# Refining a minibinder against aldose 1-epimerase

The target is aldose 1-epimerase from Xanthomonadales.

Target sequence: MAADAAGADPGPLSPLAPGRLLTIGDGALEVDIAAEAGGRIAQVRFEGVEQLVGHGGDGADAAIAWGCYPMVPWCGRIRGGRFGFDGRSFRLPVNLGDHAIHGVGFLLPWRVVTHGLRHATLELALPADHRWPFGGTARQRIDVRGTVLELELSVTAGDQAMPASIGWHPWFRKPGRMEFAPEAMYPRDAQGITVLPSGPVRSGPWDDCFVNRTPVVLHRAGQRVRLVSECTDWVVYDETAHATCVEPQTAPPDAFNLVPGHRLQPGATLSARFSLQWDRVG

Starting binder sequence: SLTESERKENERIFLEAVREIGKKFRQAREDGMSKADLRKLAISELEKAAPHFSPPVQALINKAIALMEHISVSFIYDYFTMVDRALEEM

A model of the two together, with the target as the first chain:
Amino acid sequence: MAADAAGADPGPLSPLAPGRLLTIGDGALEVDIAAEAGGRIAQVRFEGVEQLVGHGGDGADAAIAWGCYPMVPWCGRIRGGRFGFDGRSFRLPVNLGDHAIHGVGFLLPWRVVTHGLRHATLELALPADHRWPFGGTARQRIDVRGTVLELELSVTAGDQAMPASIGWHPWFRKPGRMEFAPEAMYPRDAQGITVLPSGPVRSGPWDDCFVNRTPVVLHRAGQRVRLVSECTDWVVYDETAHATCVEPQTAPPDAFNLVPGHRLQPGATLSARFSLQWDRVG
Amino acid sequence: SLTESERKENERIFLEAVREIGKKFRQAREDGMSKADLRKLAISELEKAAPHFSPPVQALINKAIALMEHISVSFIYDYFTMVDRALEEM
């Protein structure tokens, strides 16, 4: 927004245009990649039908609001931007209300390492400054084969140990129906921050994290997309009429404060995969 | 085209207007208003405010309306918190 535009560091609510697009595809499935705009997928077309909220679509121009972007090296809000790690206290830039959100990767340009007809690989040197004090490297592999889009996201620690969690934030155009059978749902406190333990699934609409181990299927316009990941923490955001977000991730929001096991030794890598498969319904 | 000074002045005017809307939003949330009604409140207050301002400020308000249609209600709350901070820094 206006305040973010005046600063040196753009924020989640600042406009972020796609820049140069790279297109990959296979037959009926085409994918536009906006590497300069946070390493995101700008759009997916299946049989010519757009699947995501693209830049400018429905008025969406803020970095947080369009495409499918990687969340690295953390997902969701970190309470107060604050966490402890290896006996030290850290404070990340507070860029959404009182919190730090979705990592740094979705706001920064990624370098295209390889690009073919059906694949692309992208890389980002993570900052080693006030935005993220640990450095490291993030990488993506984006592959299309037939009607399947395969996404791989990884983060590798540099010379220091660091915490990490990773995930994806796709803005699907509003489905008419969603098949979603989570096992549990995390509560949120009065500030909207995830708390433990997980409990019973409550009714929507949602902006909530779930424990989910089964595929999610979205139906729209005579088509469906089947969403599969080894991630067991999934955020669903479906409060709006124009879109639903279904966000697999390696840990719940605020993971650095809530859960163990986010530590990467120097040189170690955390990876995750997310598969999206389209077909026709009827 | 607008100078940097004119852009900053328009931004200040916009942020001051939005801060007043944010006060209403926070009070309504404290009073237990539903998510759907809170979103409607934020958008309707911005829509009512827009005609009273110059075209550059109207453009900023229209961008805020579009944003309010995309982000969650908890993010709308966080947006108003950021507005307060932006004004403090000016």
């Amino acid at each position: 927004m206006a305040a973010d535009a005046a600063g040196a560091d753009p924020g989640p609510l600042s406009p972020l245009a796609p820049g140069r697009l790279l297109t990959i595809g296979d037959g009926a499935l085409e994918v536009d990649i906006a590497a300069e705009a946070g390493g995101r997928i700008a759009q997916v077309r299946f049989e010519g039908v757009e699947q995501l909220v693209g830049h400018g679509g429905d008025g969406a121009d803020a970095a947080i609001a369009w495409g499918c972007y990687p969340m690295v090296p953390w997902c969701g809000r970190i309470r107060g931007g604050r966490f402890g790690f290896d006996g030290r206290s850290f404070r990340l830039p507070v860029n959404l209300g009182d919190h730090a959100i979705h990592g740094v990767g979705f706001l920064l340009p990624w370098r295209v390492v390889t690009h073919g007809l059906r694949h692309a690989t992208l890389e980002l040197a993570l900052p080693a400054d006030h935005r993220w004090p640990f450095g490291g490297t993030a990488r993506q592999r984006i592959d299309v084969r037939g009607t399947v889009l395969e996404l791989e996201l990884s983060v590798t620690a540099g010379d220091q140990a660091m915490p990490a969690s990773i995930g994806w934030h796709p803005w699907f155009r509003k489905p008419g129906r969603m098949e979603f059978a989570p096992e549990a749902m995390y509560p949120r406190d009065a500030q909207g921050i995830t708390v433990l333990p997980s409990g019973p699934v409550r009714s929507g609409p949602w902006d909530d994290c779930f424990v989910n181990r089964t595929p999610v299927v979205l139906h729209r316009a005579g088509q469906r997309v089947r969403l599969v990941s080894e991630c067991t923490d999934w955020v669903v955001y479906d409060e709006t009429a124009h879109a639903t977000c279904v966000e697999p991730q390696t840990a719940p929001p605020d993971a650095f404060n809530l859960v163990p096991g986010h530590r990467l030794q120097p040189g170690a890598t955390l990876s995750a995969r997310f598969s999206l498969q389209w077909d026709r319904v009827g | 085209s607008l100078t940097e000074s004119e852009r900053k002045e328009n931004e200040r005017i916009f942020l001051e207007a939005v801060r007043e809307i944010g006060k209403k939003f926070r009070q309504a949330r404290e009073d237990g208003m539903s998510k759907a009604d809170l979103r409607k409140l934020a958008i309707s207050e911005l829509e009512k405010a827009a005609p009273h301002f110059s075209p550059p400020v109207q453009a900023l308000i229209n961008k805020a309306i579009a944003l309010m249609e995309h982000i969650s209600v908890s993010f709308i709350y966080d947006y108003f918190t950021m507005v307060d901070r932006a004004l403090e820094e000016m």

All structures and binding outcomes here are computed predictions rather than measurements.

## Round 1: S72N

S72N underperforms the starting design in silico. Binder S72, in the loop between helices 3 and 4, hydrogen-bonds to target D207, rests against D207 and Y237, and bonds to Y237 through its backbone. With asparagine, the binder cannot be placed reliably, so the new contacts are unknown. The larger amide may not fit where a small hydroxyl does.

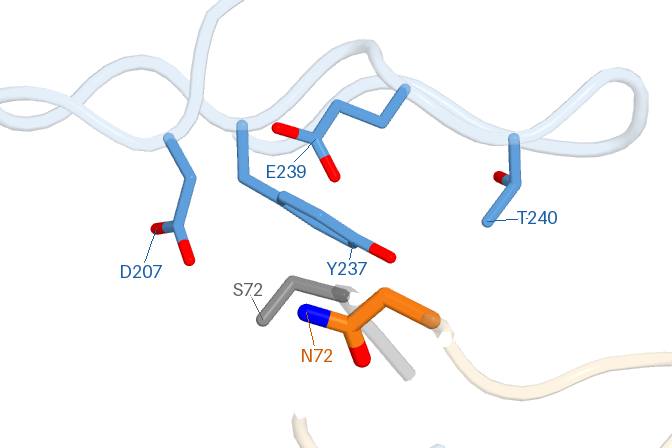
S72N near target D207, Y237 and E239, with the old side chain in gray, the new one in orange and target residues in blue. These views use one predicted model apiece and draw its polar contacts as dashes; the discussion ignores those that don't recur across predictions.

## Round 2: A64K+S74G

In silico, A64K+S74G underperforms the incumbent, still the starting design. Binder A64 in helix 3 has no consistent target contact, while S74 in helix 4 hydrogen-bonds to target R77 and D207. The variant yields no dependable complex. Glycine removes the hydroxyl and tends to loosen helices, which makes it a plausible cause, but neither substitution is tested alone.

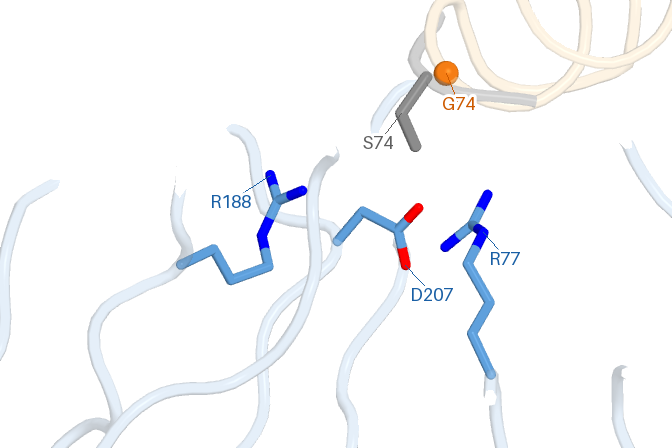
S74G beside target R77, R188 and D207.

## Round 3: T81I

T81I outperforms the starting design in silico and becomes the incumbent. At this position in binder helix 4, both threonine and isoleucine lie against G97 in a target loop, so the contacts do not explain the gain. Isoleucine may cover the glycine backbone more fully, or it may suit the helix better.

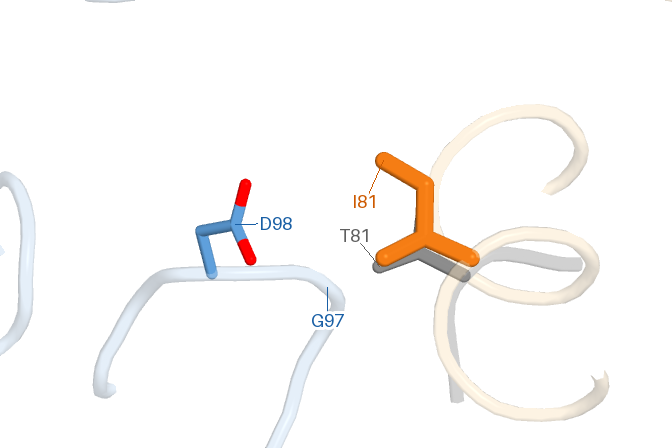
T81I next to target G97 and D98.

## Round 4: L60K+M82Y

L60K+M82Y underperforms the T81I incumbent by a wide margin in silico. Binder L60 in helix 3 touches target A2, and M82 in helix 4 nestles against target N95 and L96. The variant's placement is uncertain. A rigid aromatic ring may follow that target loop less well than flexible methionine, though the lysine could also contribute.

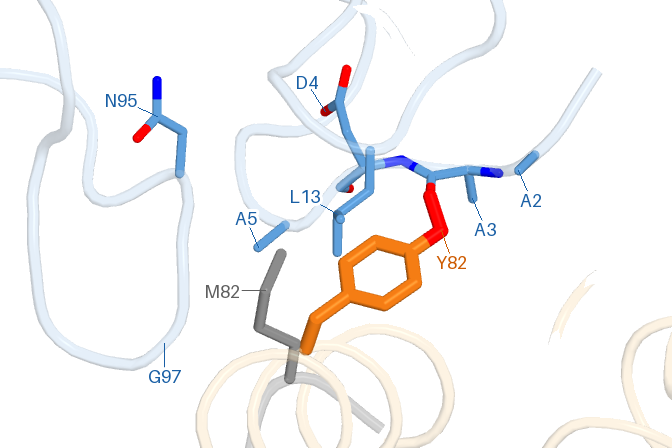
M82Y among target residues including A2, L13, N95 and G97.

## Round 5: S74L+R85V

With S74L+R85V, the design greatly underperforms the incumbent in silico. Both positions lie in binder helix 4. S74 hydrogen-bonds to target R77, R188 and D207, while R85 bonds to the backbone of target G97 and forms a salt bridge with D98. No trustworthy complex emerges for the variant. Leucine and valine side chains can make none of these polar links, a likely reason for the drop, although their shares cannot be separated.

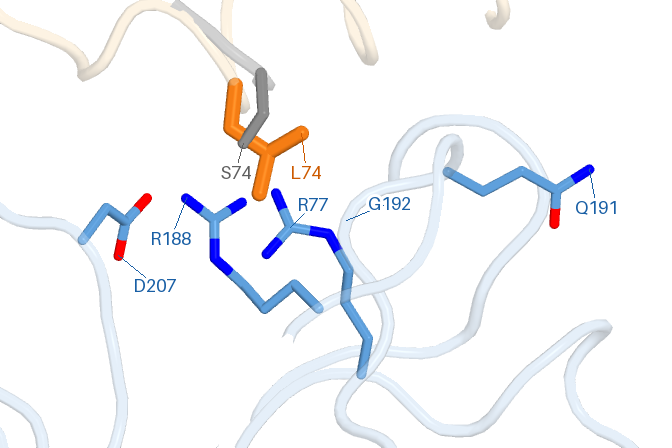
S74L with target R77, R188, Q191, G192 and D207.

## Round 6: K35R+R39T

The pair K35R+R39T heavily underperforms the incumbent in silico. From binder helix 2, K35 and R39 both form salt bridges with target E239, and K35 also hydrogen-bonds to the backbone of target P205. The variant cannot be positioned with confidence. Arginine keeps the charge at 35 but has a broader tip, whereas threonine at 39 gives up both charge and reach. Either could disturb the pairing with E239.

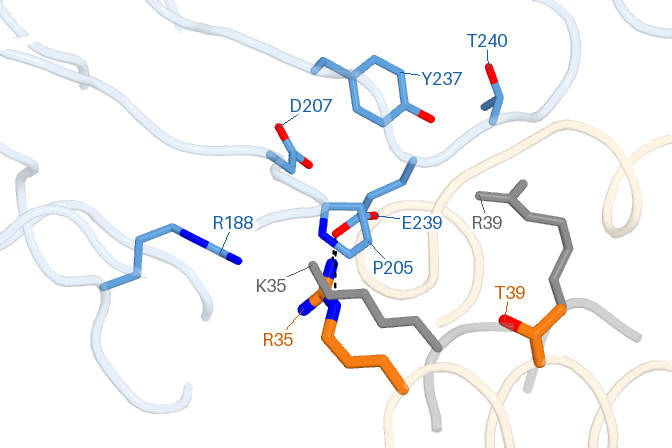
K35R+R39T near target R188, P205, E239 and T240.

## Round 7: K63R+S72K

In silico, K63R+S72K underperforms the incumbent by a long way. Binder K63 in helix 3 makes no lasting target contact, whereas S72 fits against target D207 and Y237. The variant gives no reliable arrangement. Lysine might seem a good partner for acidic D207, but together with round 1 this suggests limited room at 72. The effect of K63R is not isolated.

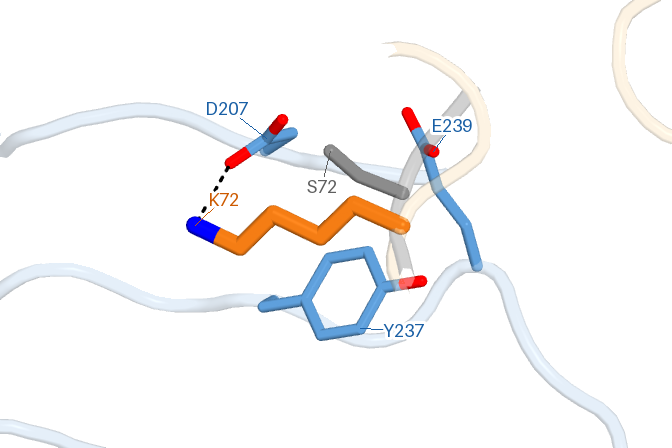
S72K beside target D207, Y237 and E239.

## Round 8: L60H+F75D

L60H+F75D greatly outperforms the incumbent in silico, and both substitutions are carried forward with T81I. In binder helix 4, F75 lies against target I64, R77, L96 and I101. Aspartate trades that packing for a salt bridge with R77, which binder D78 also engages. In helix 3, H60 loses the leucine's contact with target A2.

There are apparent costs: D75 sits near the like charge of target D207, and binder S74 loses its hydrogen bonds to R77 and D207. A second carboxylate at R77 may outweigh them, but H60 arrives at the same time, so the credit belongs to the pair.

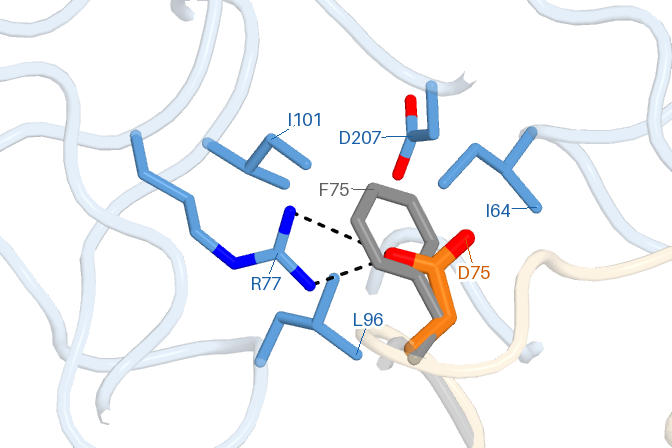
F75D among target I64, R77, L96, I101 and D207.

## Round 9: S72A+D78Y

Against the new incumbent, S72A+D78Y underperforms severely in silico. Alanine lacks the hydroxyl that binder S72 offers target D207. Tyrosine lacks the charge with which D78, in helix 4, pairs with target R77 while resting on L96 and G97. The new complex is too uncertain to inspect, and either loss, or the ring's bulk, could be responsible.

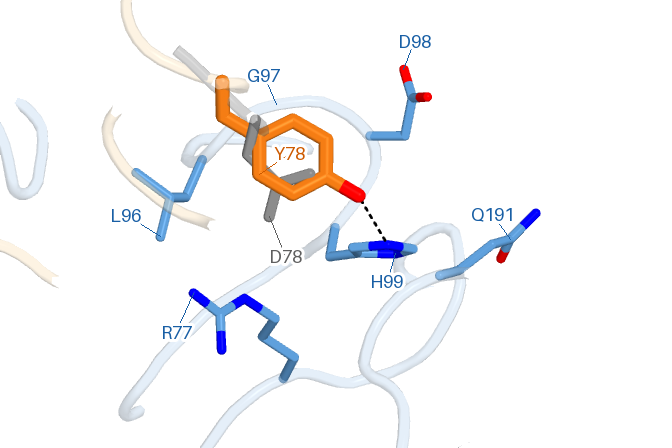
D78Y near target R77, L96, G97 and H99.

## Round 10: K35Q+A86E

The K35Q+A86E variant underperforms the incumbent in silico. Binder K35 pairs with target E239 and bonds to the P205 backbone, despite lying close to positive R188. Glutamine loses both links and only grazes R188. At binder position 86 in helix 4, alanine brushes target A2, and glutamate brushes M1 and A2. The lost lysine contacts seem the likelier cause, and relieving the repulsion apparently does not compensate.

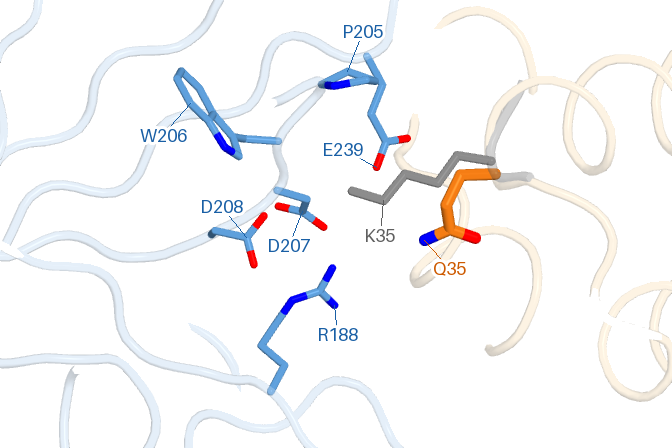
K35Q with target residues including R188, P205 and E239.

## Round 11: I71F

I71F performs about level with the incumbent in silico and is not kept. In this binder loop, either residue touches target L13 and makes a backbone hydrogen bond to Y237. Elsewhere, binder H70 gains packing with target W171 and binder M82 with target L13, while the salt bridge from binder R39 to target E239 disappears. These shifts may offset one another.

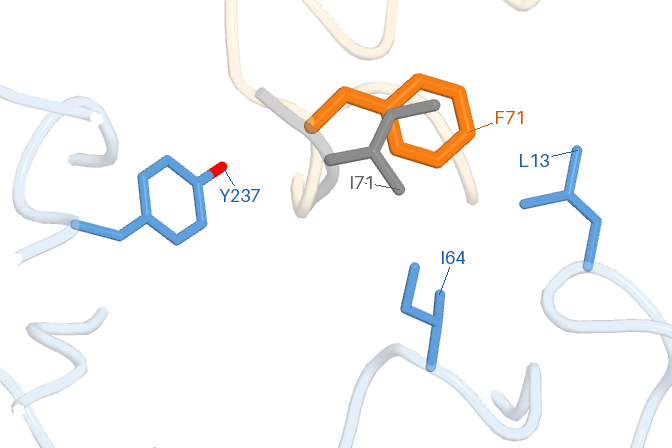
I71F beside target L13, I64 and Y237.

## Round 12: D78T

On its own, D78T sharply underperforms the incumbent in silico. Binder D78 forms a salt bridge with target R77 and lies along L96 and G97; with threonine, no convincing complex is predicted. The carboxylate probably matters even with D75 nearby, although threonine's branched shape may also suit the helix poorly.

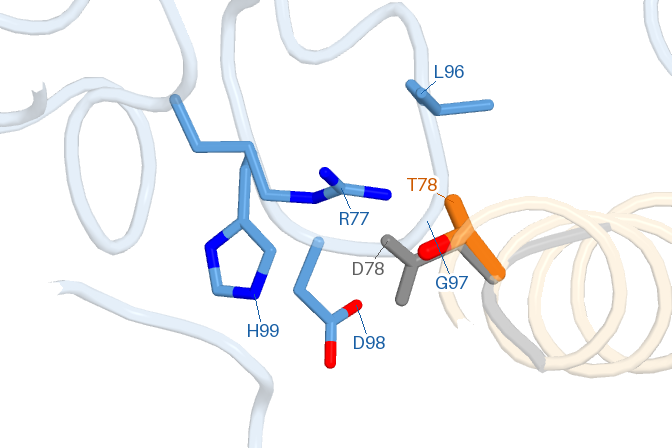
D78T laid onto the earlier design's pose, near target R77, L96, G97, D98 and H99.

## Round 13: M90W

In silico, M90W roughly matches the incumbent, which stays in place. Neither methionine nor tryptophan holds a steady target contact from the binder's last position. Binder H70 gains packing against target D58, with no evident benefit. Extra hydrophobic bulk seems to offer little at this loose end.

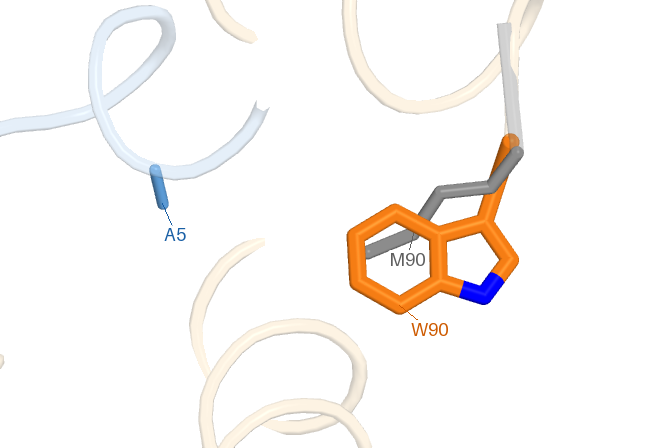
M90W with target A5.

## Round 14: R39Y

R39Y underperforms the incumbent by a large margin in silico. In binder helix 2, arginine's salt bridge with target E239 gives way to tyrosine packing against T240. Binder H70 also loses its contact with target A65 and its backbone hydrogen bond to Y237. Since round 11 loses the same salt bridge with no net penalty, this wider disturbance may matter alongside the missing charge.

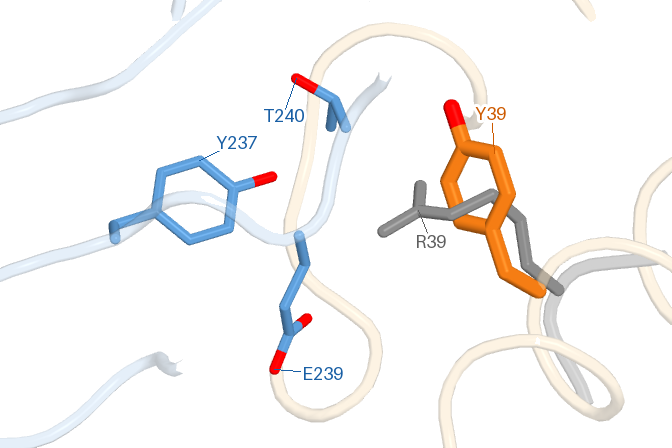
R39Y near target Y237, E239 and T240.

## What the predictions favor

The best design is L60H+F75D+T81I, which far outperforms the start in silico and has a confidently predicted interface.

Final binder sequence: SLTESERKENERIFLEAVREIGKKFRQAREDGMSKADLRKLAISELEKAAPHFSPPVQAHINKAIALMEHISVSDIYDYFIMVDRALEEM

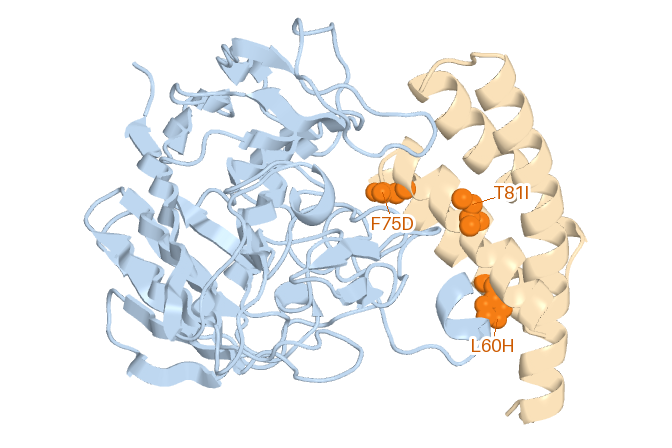
The whole final complex, with the target in pale blue, the binder in pale orange and the L60H+F75D+T81I side chains as orange spheres.

The predictions favor a binder that complements the target's charges. That means aspartates at binder 75 and 78 facing target R77, lysine at 35 and arginine at 39 facing E239, and arginine at 85 facing D98. Single substitutions support D78 and R39. The evidence for the others comes from pairs, with D75 favored in the company of H60.

Binder residues 70 to 73 make backbone hydrogen bonds to target Y237 and E239. Small hydroxyl side chains appear to suit this region, with S72 bonding to target D207 and S74 to R188. Along target N95 to G97, the predictions favor nonpolar isoleucine at binder 81 and, less certainly, methionine at 82.

They argue against enlarging binder S72, stripping the hydroxyl from S74, or replacing the salt-bridging residues with neutral ones. Aromatic bulk at 71 or 90 is tolerated but brings no predicted gain in binding.